User: A phenylalanine on a helix lies amid the site where this nanobody meets its target, a bacterial antitoxin Xre/MbcA/ParS-like toxin-binding domain-containing protein.

Target: MINNAISDSLINNFLGLFTDTGEVKIEETRNFLSLSKVELASAFGLSQDQIREERMAAKTKERFAELATALEYVAETFDGDKTKTSFWLNTPNPNFGGATPKSLIIKGRYQKLLKFILAAKQGY

Starting nanobody: QVQLQESGGGLVQPGGSLRLSCAASGDVFSIGVIGWYRQSPGKQRELVATIWDDGSTNHVYSVKGRFTISRENAKNAWYLQMNSLKPEDTGVYYCHAVLKDGRESWGQGTQVTVSS

Computed backbone of the complex, before any changes:
Amino acid sequence: MINNAISDSLINNFLGLFTDTGEVKIEETRNFLSLSKVELASAFGLSQDQIREERMAAKTKERFAELATALEYVAETFDGDKTKTSFWLNTPNPNFGGATPKSLIIKGRYQKLLKFILAAKQGY
Amino acid sequence: QVQLQESGGGLVQPGGSLRLSCAASGDVFSIGVIGWYRQSPGKQRELVATIWDDGSTNHVYSVKGRFTISRENAKNAWYLQMNSLKPEDTGVYYCHAVLKDGRESWGQGTQVTVSS
Repeated sequence: MINNAISDSLINNFLGLFTDTGEVKIEETRNFLSLSKVELASAFGLSQDQIREERMAAKTKERFAELATALEYVAETFDGDKTKTSFWLNTPNPNFGGATPKSLIIKGRYQKLLKFILAAKQGY
Repeated sequence: QVQLQESGGGLVQPGGSLRLSCAASGDVFSIGVIGWYRQSPGKQRELVATIWDDGSTNHVYSVKGRFTISRENAKNAWYLQMNSLKPEDTGVYYCHAVLKDGRESWGQGTQVTVSS
């Protein structure tokens, strides 16, 4: 369900998480989130070898693109302001039972974040 | 990179005051916002107050009027003045920095205990 919404959406690339041809920049995404390679791999249930670009499965690339899309949509809410975007990600949120949006990502639940942001952008 | 060091925690009686300090080193000119968070045992970390690089501040409702966040530019330091302390203010207080490029850093925390 979330995959179809992502494929149809325009993104502004405010955080620079995508190339000009629409491919996700995994290292840029990791750096923006202030995560180590170990932490990022763990969040996706993967080994570090599985997140290396030359070994990455197409489904895994798609999951990283979904995460990056969610982050770009959050940035769009803040008119591209990286400080406000990152601050929001680290702020406890009642819509997530008091958990931070970043904690959802670390726990491998980035799709919940994406669903929330897509609903908010559509006014639902 | 920015490194943060908290200090000023301790044991205090209800109604008392403490002043927490957050000293920053490294790329301090890239800091866009400083926040104070607190965490009680077994609970999630919660925001207490923020101060942005333009000087604007925000305090959560439960501490408004009792706590004041401030900065001292000459020392690259930020403070949380805590007055009229209550037992429910007990917890580990963390300084948090978000840089202008969106990267973030946490201090190691300082314990505040409010009890009789």

What surrounds that ring?

Reply: Numbering sequentially along each chain, it is target F87, covered by binder L47, T50, W52 and V98. The binder's CDR3 loop also makes backbone hydrogen bonds to target S34, T83 and S86. All structures and outcomes here are computed, so experiments might tell a different story.

User: What does G to D at position 102 of the binder do?

Reply: The predicted effect is strongly negative. In CDR3, G102 hydrogen-bonds through its backbone to target S86, whereas the mutant cannot be placed reliably. Such a close approach may leave no room for a side chain.

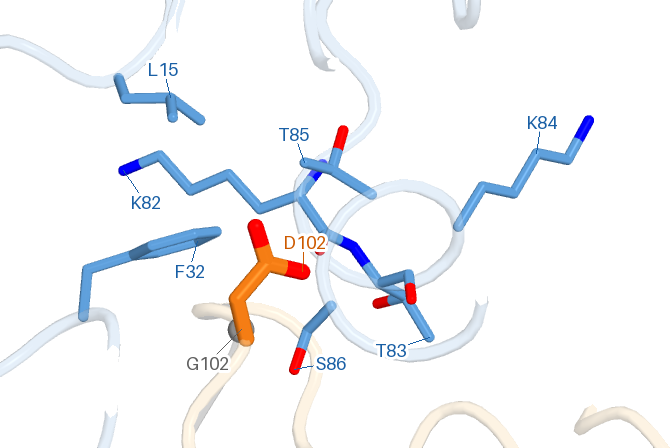
G to D at position 102, overlaid near target F32, K82 and S86, with the old side chain gray, the new orange and target residues blue. Here and below, any dashes link polar atoms that lie close in one sampled model; some don't hold up in repeat predictions, and the text doesn't count them.

User: How about R to G at position 103 with E to A at position 104?

Reply: This mutant is inferior to the start by the score. Binder R103 rests against target N31, while E104 contacts target S34 and N90 and forms a salt bridge with target K102. Trimming both leaves the pose uncertain, and either swap could be responsible.

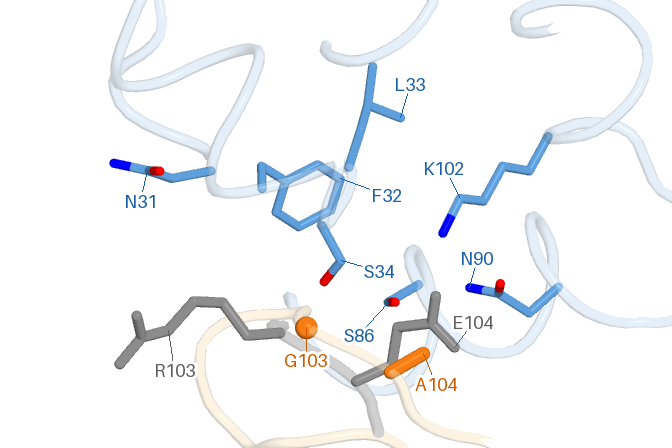
R to G at position 103 and E to A at position 104, near target N31, S34 and K102.

User: And D to E at position 101 with E to S at position 104?

Reply: The predicted effect is positive, making this the best design so far. E101 brushes target F32 and K82 as aspartate does. S104 gives up the salt bridge and packing but keeps the backbone bond to target S34. Elsewhere, binder V33 gains contact with target F87, and binder K100 a backbone bond to target T83. The loop may settle better, though neither swap can be credited alone.

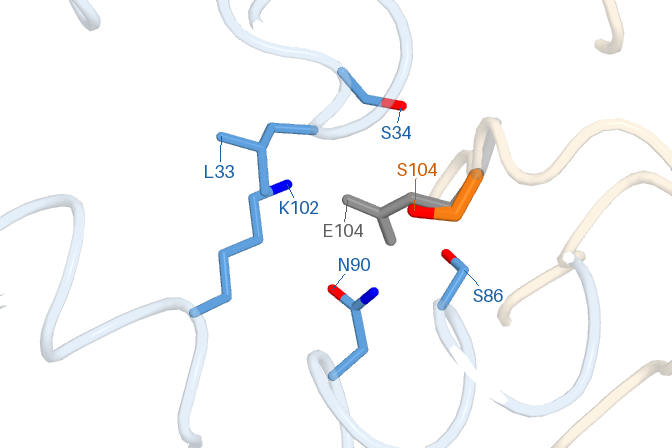
E to S at position 104, near target S34, N90 and K102.

User: With those swaps kept, what about R to P at position 103?

Reply: It is far inferior by the score. Arginine lies against target N31 here, and with proline no dependable pose emerges. In this version of the loop, that contact or the backbone's freedom may matter.

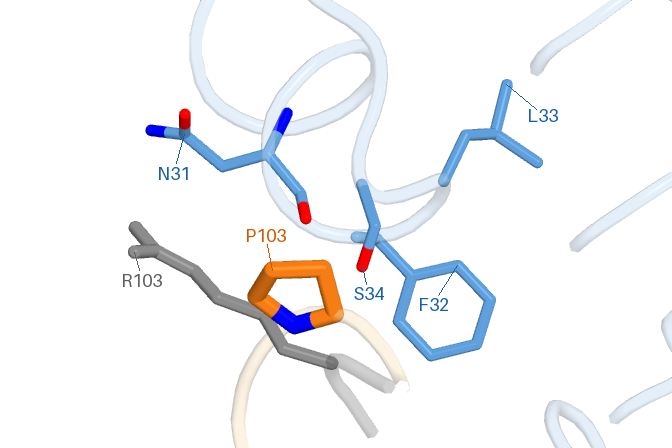
R to P at position 103, overlaid near target N31, F32 and S34.

User: What happens with H to D at position 96?

Reply: A large negative effect is predicted. H96, at the base of CDR3, sits against target N90, and the mutant's placement is unclear. A short, charged carboxylate is probably a poor substitute for the ring's packing surface.

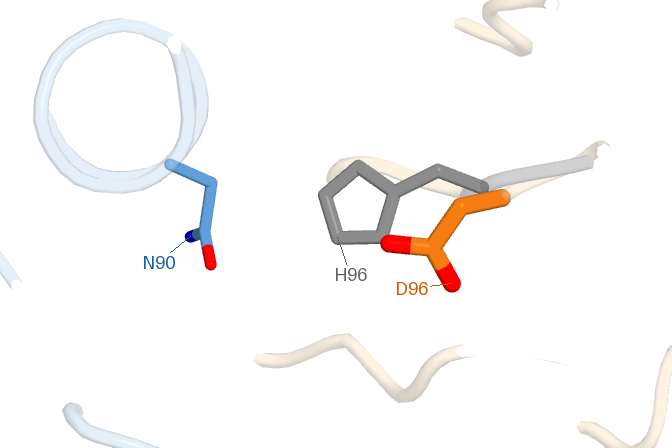
H to D at position 96, overlaid beside target N90.

User: And N to D at position 58 with L to D at position 99?

Reply: The pair is superior by the score, and both swaps join the best design so far. Position 58, in CDR2, has no stable target contact either way, and D99 keeps leucine's backbone bond to target T83. Binder W52 and K100 lose contacts with T83, and binder Q44 loses its bond to target A99. These contacts do not explain the gain.

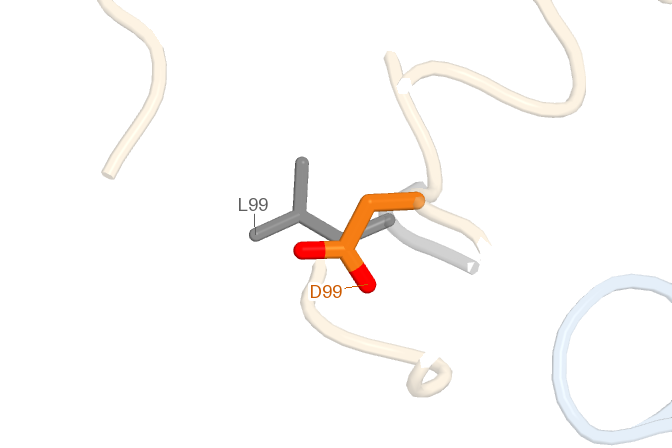
L to D at position 99, with no target residue near enough to draw.

User: What about D to T at position 99 with R to S at position 103?

Reply: Together their predicted effect is strongly negative. Beforehand, D99 bonds through its backbone to target T83 and R103 only grazes target S34; afterwards, the pose is unresolved. Removing two charges might alter the loop, but the cause is unclear.

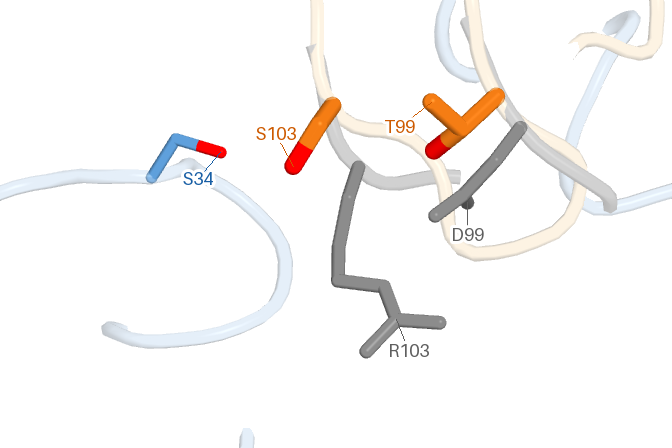
D to T at position 99 and R to S at position 103, with target S34.

User: How does V to T at position 98 fare with R to K at position 103?

Reply: By the score, it is far inferior. V98 nestles against target T83, S86 and F87, while R103 makes little contact, and the mutant has no trustworthy placement. Threonine's hydroxyl may suit the target's ring less than valine's methyl does, although the lysine could also contribute.

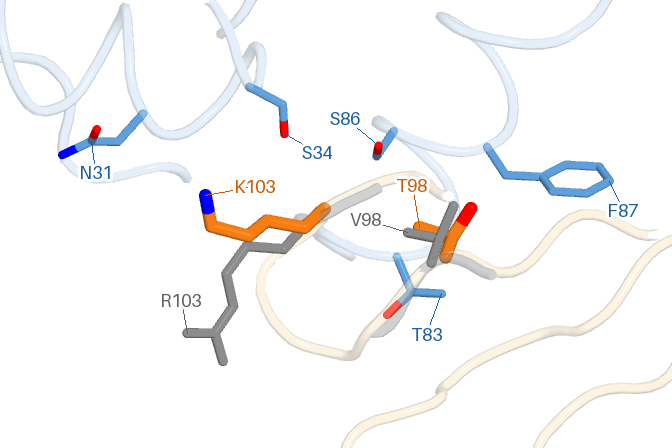
V to T at position 98 and R to K at position 103, near target S34, T83 and F87.

User: What does R to P at position 103 do on the present background?

Reply: Here the predicted effect is positive, and proline enters the best design so far. Where arginine skims target S34, proline lightly touches target N31, F32 and S34. Binder W52 regains its packing against target T83, while D99 loses its backbone bond there.

The two proline mutants differ only by D58 and D99. With those present, arginine has already left target N31, so replacing it may cost less, and proline may stiffen a useful loop shape.

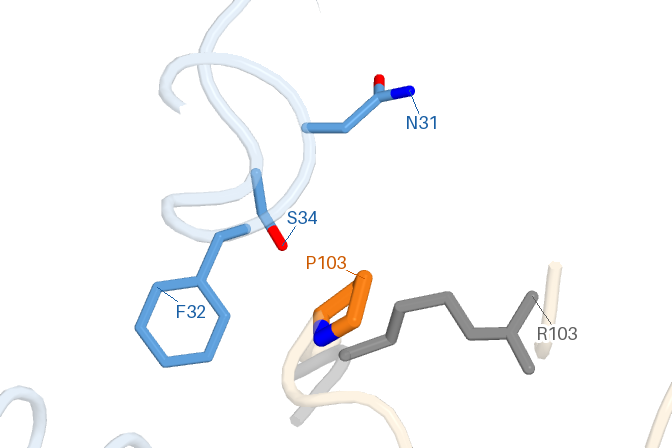
R to P at position 103, near target N31, F32 and S34.

User: And E to W at position 101 with S to Q at position 104?

Reply: That mutant is far inferior by the score. E101 now forms a salt bridge with target K82, and S104 holds the backbone bond to target S34. The new contacts cannot be assigned, but tryptophan cannot pair charges and glutamine may crowd the loop.

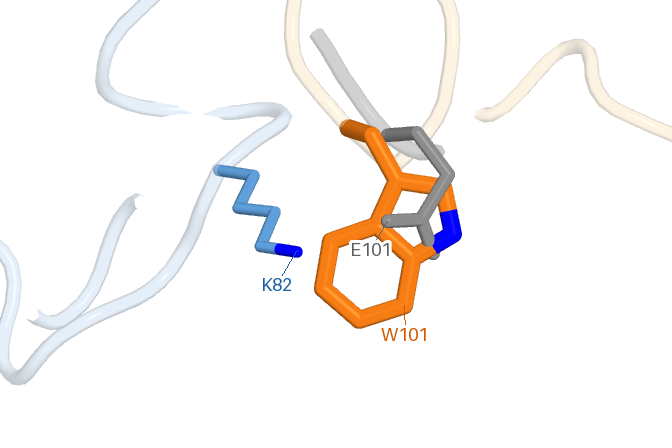
E to W at position 101, overlaid beside target K82.

User: What about T to N at position 50 with G to L at position 102?

Reply: The predicted effect is sharply negative. T50 in CDR2 touches target F87, G102 bonds to target S86, and the mutant finds no convincing fit. Extra polarity beside the ring, bulk in place of glycine, or both could explain it.

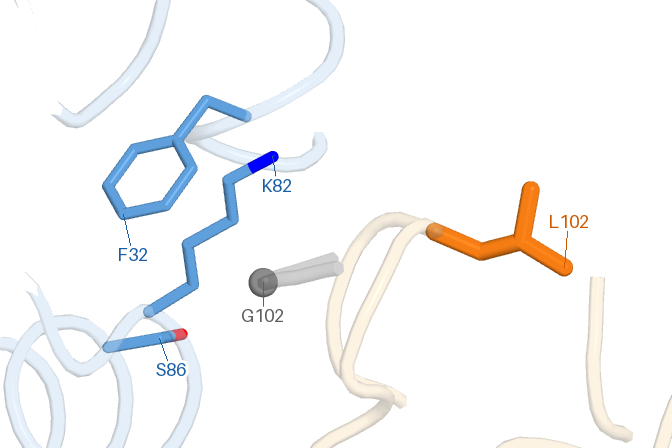
G to L at position 102, overlaid near target F32, K82 and S86.

User: How about K to Q at position 100 with S to H at position 104?

Reply: The score marks this pair as far inferior. K100 only brushes target K82 and T83, while S104 bonds to target S34. The mutant's pose is too uncertain to tell the lost charge from histidine's bulk as a cause.

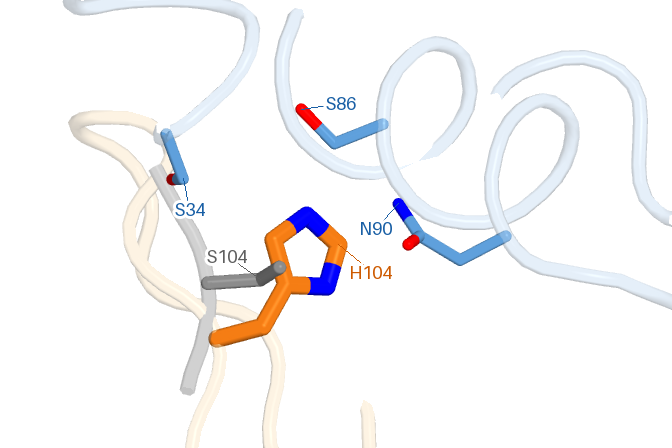
S to H at position 104, near target S34, S86 and N90.

User: And G to N at position 102 with S to L at position 104?

Reply: These swaps have a large negative predicted effect. Both enlarge residues whose backbones bond to the target, at S86 and S34 respectively, and no reliable arrangement results. Every mutant replacing G102 fares badly, which suggests tight space there, though leucine may share the blame.

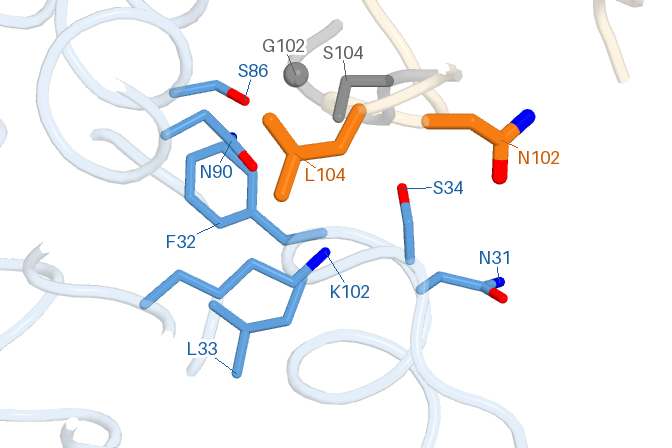
G to N at position 102 and S to L at position 104, overlaid near target S34, S86 and N90.

User: What does W to F at position 52 do?

Reply: It leaves the design far inferior by the score. In CDR2, W52 spans target T83, K84 and F87, whereas the mutant's position is in doubt. Aromatic character alone seems insufficient, perhaps because a single ring cannot cover that stretch of helix.

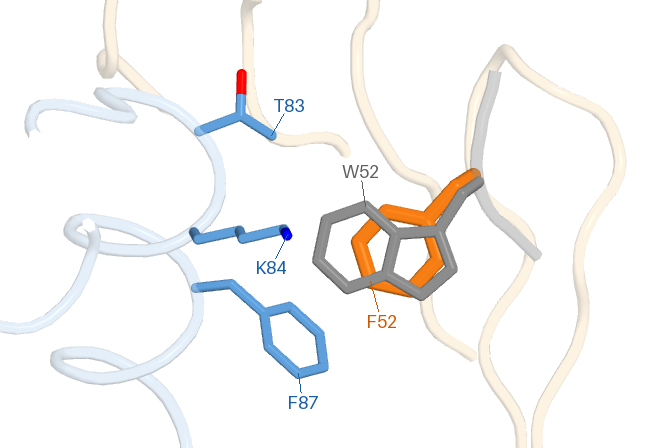
W to F at position 52, near target T83, K84 and F87.

User: And D to K at position 99?

Reply: The predicted effect is heavily negative. D99 hardly meets target T83, yet lysine leaves no credible pose. Since leucine and aspartate are both accommodated, repulsion from target lysines such as K82 is possible, but the contacts do not establish it.

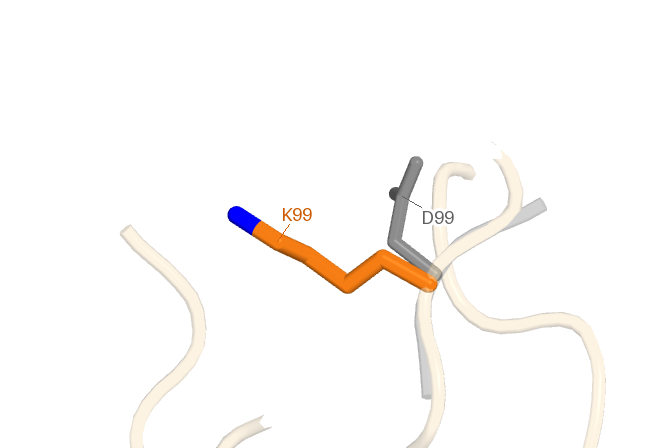
D to K at position 99, with no target residue near enough to draw.

User: What about V to Y at position 98 with P to W at position 103?

Reply: This mutant is far inferior by the score. Y98 keeps target S86 and F87 but trades T83 for packing and a hydrogen bond with N90. W103 leans on target N31, which proline only grazes, and D99 recovers its bond to target T83. However, binder V33 loses target F87, and binder Y37 loses its packing and hydrogen bond with target T91. The larger rings may gain local contacts by displacing the rest of the binding face.

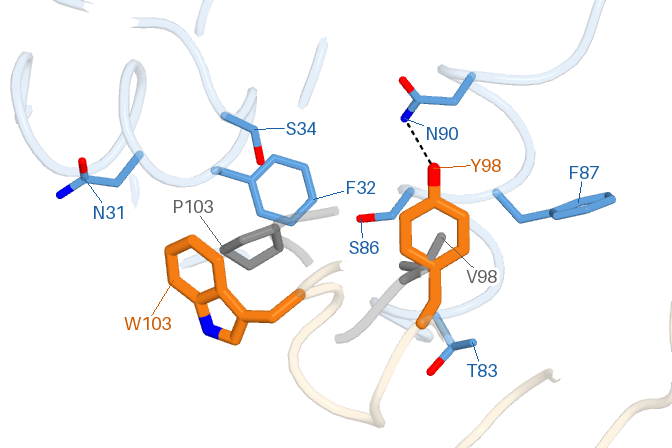
V to Y at position 98 and P to W at position 103, near target N31, F87 and N90.

User: Which design comes out best overall?

Reply: The one carrying D58, D99, E101, P103 and S104, which is far superior to the start by the score and has a confidently predicted interface.

Its sequence: QVQLQESGGGLVQPGGSLRLSCAASGDVFSIGVIGWYRQSPGKQRELVATIWDDGSTDHVYSVKGRFTISRENAKNAWYLQMNSLKPEDTGVYYCHAVDKEGPSSWGQGTQVTVSS

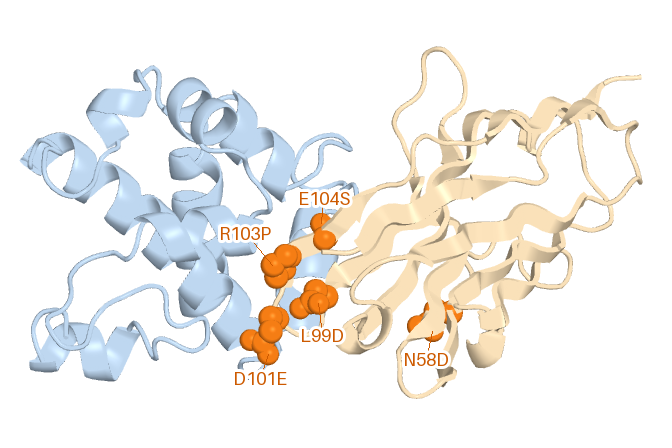
The whole final complex, with the target pale blue, the binder pale orange and changed side chains as orange spheres.

User: So what does this target want from a binder?

Reply: The predictions favor a largely nonpolar cradle for target F87, built from binder V33, L47, T50, W52 and V98, with tryptophan's broad ring at 52 and probably a compact hydrophobic residue at 98. Alongside, binder Y37 hydrogen-bonds to target T91, binder Q44 to the backbone of target G97, and binder H96 rests against target N90.

In CDR3, they favor glycine at 102 and a small serine at 104 for backbone bonds to target S86 and S34, plus glutamate at 101 facing target K82. Proline at 103 helps only in the background containing D58 and D99.

They disfavor aspartate at 96, lysine at 99, phenylalanine at 52 and side chains at 102. Added bulk at 98 or 104 also looks risky, though that evidence comes only from paired swaps.